# A nanobody against a 2Fe-2S ferredoxin-type domain

A surface that mixes exposed hydrophobic side chains with charged ones poses a chemical problem: a binder must cover the oily parts without stripping water from charges it cannot pair. Here that surface belonged to a 2Fe-2S ferredoxin-type domain-containing protein from unclassified Bdellovibrionales, and the binder was a nanobody.

Target: MPDKLHKIKILPLNKEIWIDEITDVREALLKEGIKLKSICGGYSQCGMCKVKIIEGKEFISEIKFLEKGLLGNVFHITKERLSCQLYIKGDITIEIPNN

Starting nanobody: DVQLVESGGGSVQAGGSLRLSCAASGKTFRVLGMGWFRQAPGKEREGVAAGITKTGFTYYADSVKGRFTVSLDNAENTVYLQMNSLKPEDTALYYCAAAVFAVDSSGDYYVYDYWGQGTQVTVSS

Predicted starting complex, target first:
Amino acid sequence: MPDKLHKIKILPLNKEIWIDEITDVREALLKEGIKLKSICGGYSQCGMCKVKIIEGKEFISEIKFLEKGLLGNVFHITKERLSCQLYIKGDITIEIPNN
Amino acid sequence: DVQLVESGGGSVQAGGSLRLSCAASGKTFRVLGMGWFRQAPGKEREGVAAGITKTGFTYYADSVKGRFTVSLDNAENTVYLQMNSLKPEDTALYYCAAAVFAVDSSGDYYVYDYWGQGTQVTVSS
Repeated sequence: MPDKLHKIKILPLNKEIWIDEITDVREALLKEGIKLKSICGGYSQCGMCKVKIIEGKEFISEIKFLEKGLLGNVFHITKERLSCQLYIKGDITIEIPNN
Repeated sequence: DVQLVESGGGSVQAGGSLRLSCAASGKTFRVLGMGWFRQAPGKEREGVAAGITKTGFTYYADSVKGRFTVSLDNAENTVYLQMNSLKPEDTALYYCAAAVFAVDSSGDYYVYDYWGQGTQVTVSS
């Protein structure tokens, strides 16, 4: 089960990467050389690494108390997730921040 | 499954300090974050402070900023809450909570919330 790989399409870069079900999305992005600034908006401010779910919302891990506290009640509208709290069980498309 | 064990509660006079601790234990799990909630009699449970394991980011309720400090010991899966300059309004049952990545009995990987039983903090004027 843990060795099943899923595709993440990353906008606006139009880059595709592959991730297993036990690696969080933040770690996968960093391993593929995507700079911390591109996903977190700052050099040493690593707690707010948000991504927007564009496609595949049915495959993402359920949002839990910690993430809800940081994102607020509007996460269902904004479709944002903290990438370090995000695991997937199918192919998704995400958008990283413009900075 | 994962168990949370809280300690450090008690009674103290206003202006005093207490340190709460909570350790997560169990088989085959990864802690994604830990934090503290509290509930005073007749009030809704509120978030107090929390930390993200992987990044070290912490957050605090406005009512406790500058007085409380949350810290995580990732090696021991333990969260601490240092409570300074305590006020009577801090009186509450304090709950430890953890978000964990774990394997269920069918071998599937999931993210779960776990809660402790709570530890009483009483601040007298």

All structures and binding effects were computed, and only experiments could confirm them. Numbering runs sequentially along each chain rather than by an antibody scheme, and residues belong to the binder unless assigned to the target. Each variant was compared with its parent, the best design up to that point.

## CDR1 and the aromatic contacts

R30→Y, in CDR1, underperformed in silico. Arginine had hydrogen-bonded to target Y87 and the backbone of target I22, links that tyrosine, with its single hydroxyl, probably could not reproduce. The variant had no reliable placement, and the parent stayed.

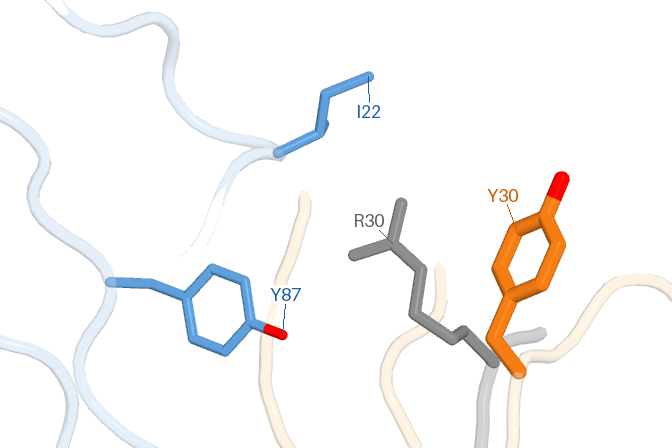
R30→Y beside target I22 and Y87, with the old side chain gray, the new one orange and target residues blue. Only one of the repeated predictions is pictured each time, with dashes for its possible hydrogen bonds; the text goes by what most predictions agree on, which may be fewer bonds.

F57→W/A99→Q/F101→S was inferior by the score. F57 had rested on target G47, M48 and L70, A99 on target F65, and F101 on target I22 and Y87. Making two nonpolar contacts polar may have hurt, but the complex was uncertain and no mutation could be singled out.

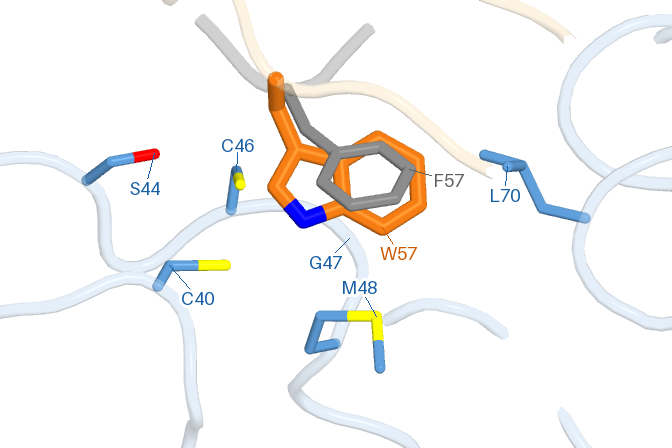
F57→W near target G47, M48 and L70.

## CDR2 and the target's helical leucines

G35→F/I52→V brought a predicted loss. G35 had only grazed target F65, whereas I52 had nestled against target L66, L70 and C84. Crowding at 35 or thinner packing at 52 was plausible, but there was no dependable pose to check.

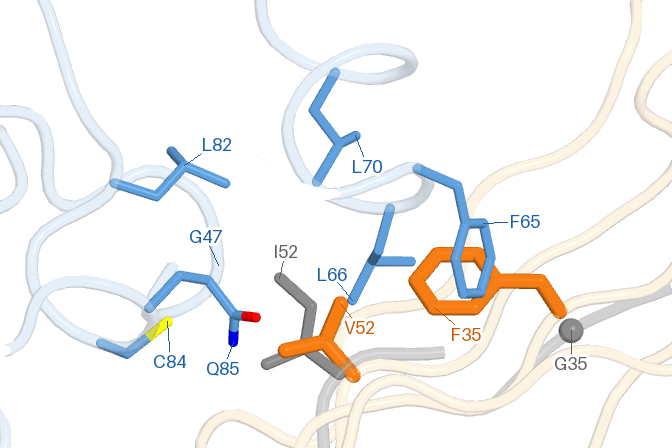
G35→F/I52→V, overlaid on the parent's pose, near target F65, L66, L70 and C84.

I52→T alone underperformed in silico and could not be placed confidently. Threonine is branched like isoleucine but shorter and polar, so it presumably suited target L66, L70 and C84 less well.

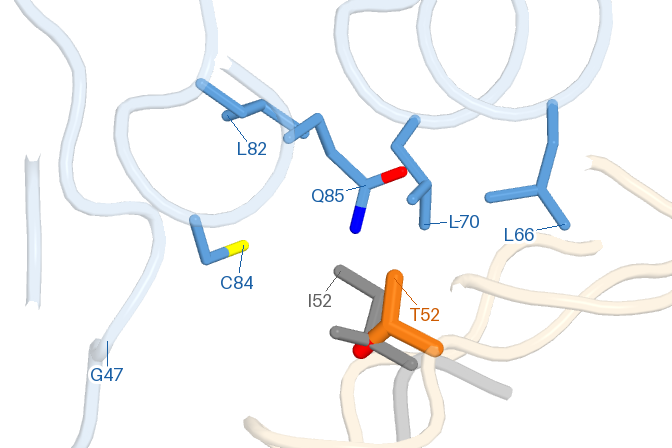
I52→T among target L66, L70 and C84.

Y59→W was superior by the score and became the parent. Both rings lay against target L70. The broader indole may have covered that leucine better in this design, although it found no new partner.

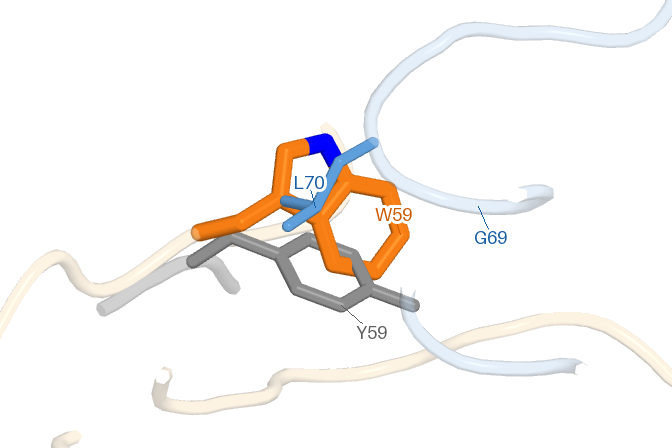
Y59→W beside target G69 and L70.

F57→E/Y109→P gave a large predicted loss and no trustworthy pose. Glutamate put a charge where F57 had met target G47, M48 and L70. In CDR3, Y109 had touched target I22 and made a backbone hydrogen bond to target K89, an arrangement that proline's constrained backbone could have disrupted.

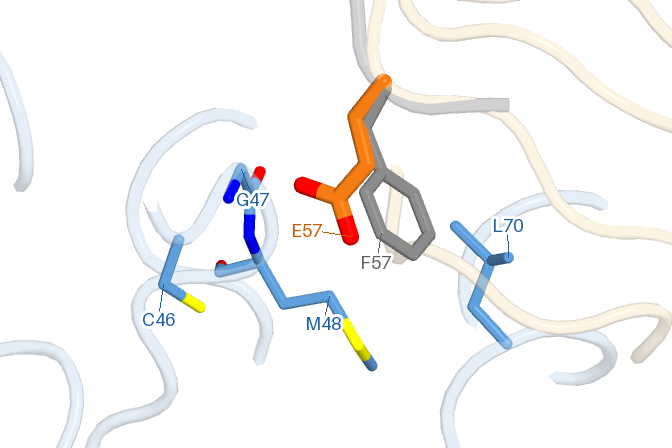
F57→E, overlaid on the parent's pose, near target G47, M48 and L70.

W59→M was inferior by the score, so tryptophan stayed. Methionine's contacts could not be established, but the result suggested that target L70 was better served by a flat ring than by a flexible hydrophobic chain.

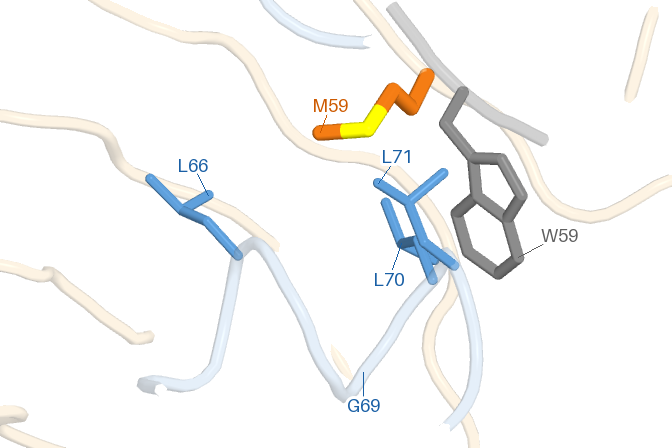
W59→M near target L66, G69 and L70.

## CDR2 and CDR3 across the charged and nonpolar patches

K54→G/F101→M/Y112→D underperformed badly in silico, leaving the binding mode unresolved. It removed K54's salt bridges to target D24 and E27 and the F101 ring from target I22 and Y87; Y112 had merely brushed target K64. Lost charge pairing was a likely contributor, though not an isolated one.

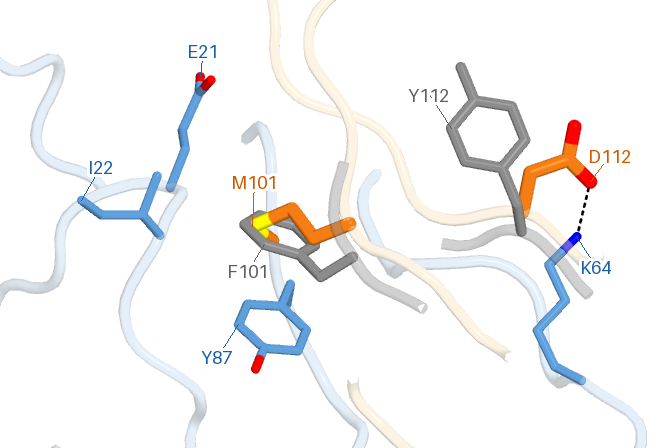
F101→M/Y112→D with target I22, K64 and Y87.

A99→V/V111→I produced a predicted gain, and both mutations were carried forward. In the parent, A99 had scarcely reached target K64 and F65, whereas valine pressed against both. I111 kept the contacts with target K64 and Y87 and added a backbone hydrogen bond to that lysine. Either enlargement could have filled spare room.

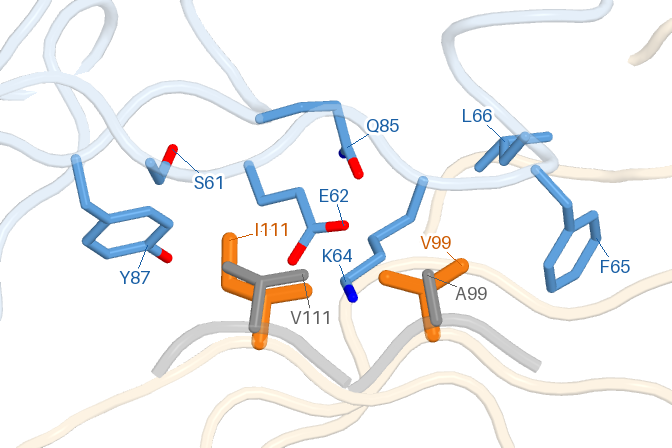
A99→V/V111→I near target K64, F65 and Y87.

A50→I was inferior by the score and was dropped. Isoleucine engaged target L66, which alanine had hardly touched, and V99 reached it too. However, I52 lost its packing against target C84, and K54 against target D24. Added bulk had apparently improved one spot at its neighbors' expense.

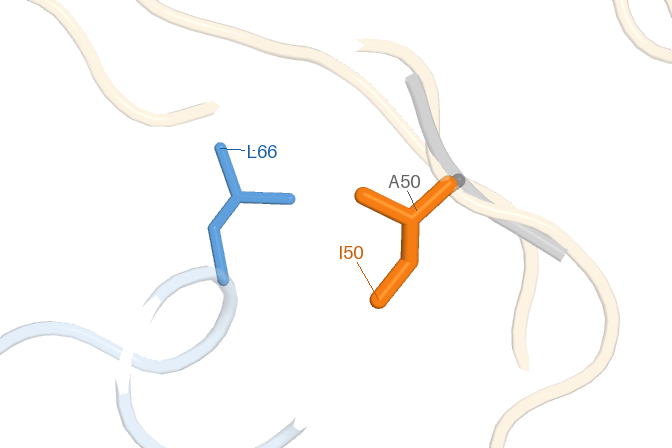
A50→I beside target L66.

F101→L/I111→V outperformed the parent in silico and replaced it. Leucine still covered target I22 and Y87, so that contact did not require an aromatic ring. The restored V111 gave up the backbone hydrogen bond but lay against target S61, K64 and Y87. These contacts did not clearly explain the gain.

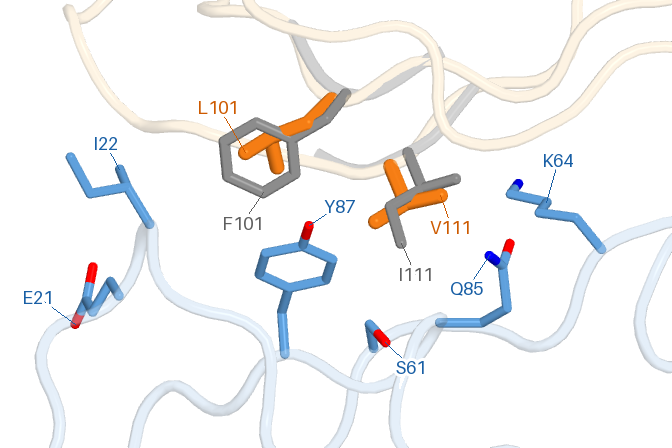
F101→L/I111→V with target I22, S61, K64 and Y87.

K54→N/V99→I was far inferior by the score. Asparagine traded the salt bridges with target D24 and E27 for a hydrogen bond to the backbone of target C84. I99 kept target K64 and F65 and added target L66. The lost charge pairing seemed the likelier cause, although excess bulk at 99 could not be excluded.

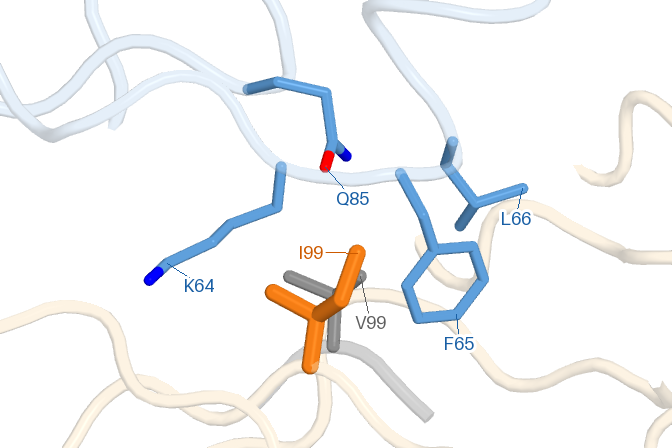
V99→I against target K64, F65 and L66.

F29→D/Y109→D/Y112→S led to a large predicted loss, with no credible docking. F29 had lacked a steady partner and Y112 had only skimmed target K64, while Y109 had engaged target I22 and K89. Aspartate would cover an isoleucine poorly, but removing three aromatics might also have unsettled the loops themselves.

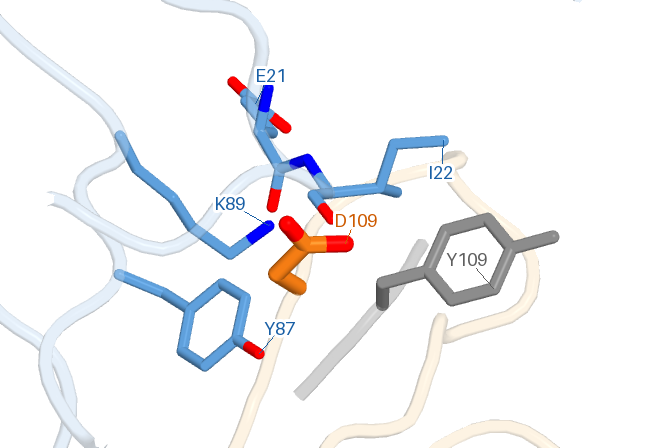
Y109→D, overlaid on the parent's pose, near target E21, I22 and K89.

## Around the target's F65 helix

W59→Y was about level by the score, and the parent kept tryptophan. Tyrosine retained target L70, added target G69 and hydrogen-bonded to the backbone of target L66. Elsewhere, contacts with target M48 and C40 appeared while others, including L32's backbone hydrogen bond to target Q85, vanished. Tryptophan's earlier advantage thus seemed to depend on the surrounding sequence.

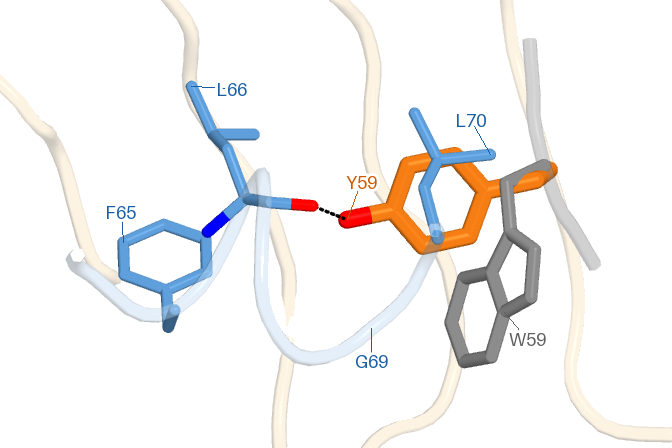
W59→Y beside target L66, G69 and L70.

G35→D/L101→E/D113→P underperformed severely in silico and yielded no reliable complex. G35 had sat at the edge of target F65, L101 on target I22 and Y87, and D113 against target K64 and F65. Carboxylates are costly to bury against nonpolar groups, and proline may also have distorted CDR3.

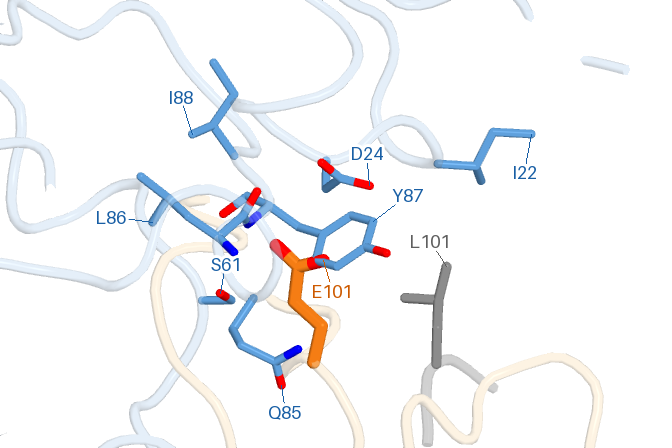
L101→E, overlaid on the parent's pose, near target I22, D24 and Y87.

G51→R/F57→A/Y112→P delivered a predicted gain and became the parent. Positions 51 and 112 remained marginal to target L66 and K64, respectively. F57 had covered target C46, M48 and L70, whereas alanine met only target G47.

Elsewhere, A50 reached target F65, I52 reached target Q85, and W59 gained a hydrogen bond to the backbone of target F65. L32, Y110 and V111 lost links to target Q85, K89 and K64, respectively. The binder may have settled differently against the helix, but no single mutation could be credited.

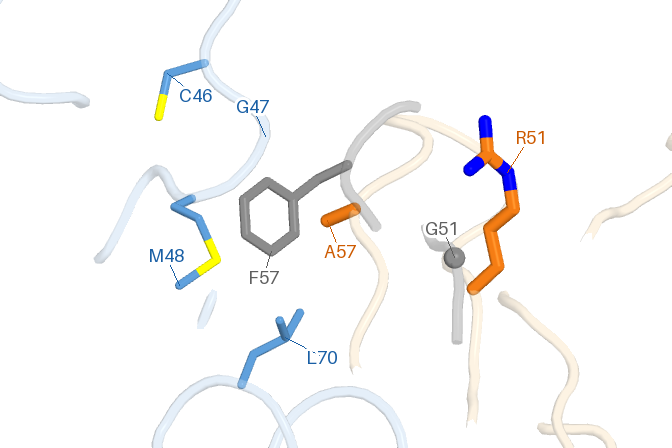
G51→R/F57→A with target C46, G47, M48 and L70.

Y109→H/P112→E was inferior by the score. Histidine still touched target I22. E112 turned a marginal contact with target K64 into a salt bridge, but also approached the like-charged target E62. Despite new contacts from T55 and D113, R30 lost its hydrogen bond to target Y87 and W59 its hold on target F65. Repulsion and those losses may have outweighed the new ion pair.

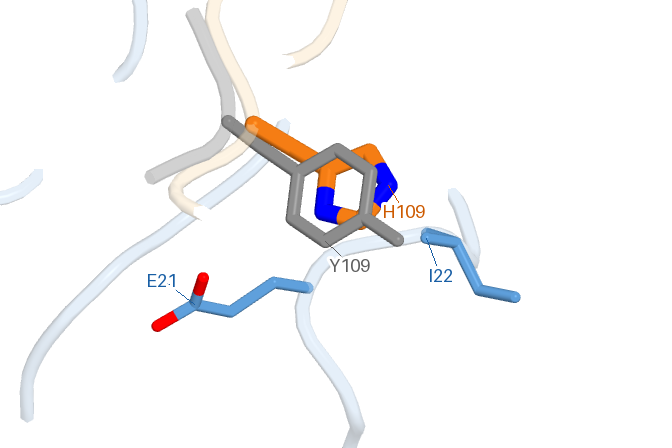
Y109→H beside target E21 and I22.

R51→G/W59→Y/V99→E caused a large predicted loss and left the pose uncertain. R51 had hardly met target L66, while W59 had lain along target F65, G69 and L70 and hydrogen-bonded to the helix backbone. V99 had fitted against target K64, F65 and L66. Since G51 and Y59 had been tolerated earlier, a charge in that largely nonpolar niche was the leading suspect.

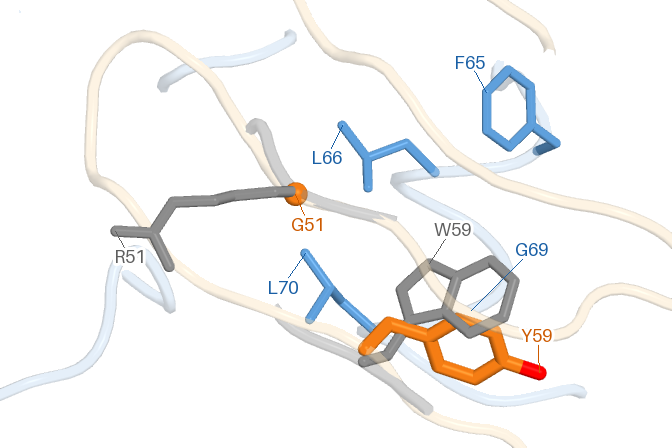
R51→G/W59→Y near target F65, L66, G69 and L70.

## The whole interface

The best design carried G51→R/F57→A/Y59→W/A99→V/F101→L/Y112→P. It was far superior to the start by the score, and its interface was predicted with confidence.

Final nanobody: DVQLVESGGGSVQAGGSLRLSCAASGKTFRVLGMGWFRQAPGKEREGVAARITKTGATWYADSVKGRFTVSLDNAENTVYLQMNSLKPEDTALYYCAAVVLAVDSSGDYYVPDYWGQGTQVTVSS

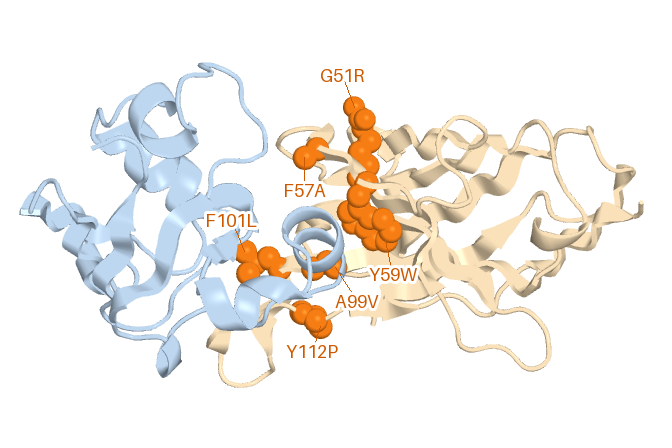
The final complex, with the target pale blue, the binder pale orange and side chains that differ from the start as orange spheres.

The predictions favored nonpolar cover for the target's F65, L66 and L70: isoleucine at 52, an aromatic ring at 59 and a compact valine at 99, supported by F37, A50 and A97. Over target I22 and Y87, they favored a hydrophobic residue such as leucine at 101, alongside Y109. Polar groups fared best with matched partners, as with R30's hydrogen bonds and K54's positive charge beside target D24 and E27. Position 57 could be small, at least together with R51 and P112.

The predictions argued against tyrosine at 30, extra bulk at 50, threonine at 52 and methionine at 59. On the less direct evidence of combined mutations, they also disfavored removing the charge at 54 or placing acids at the packing positions 57, 99, 101 and 109.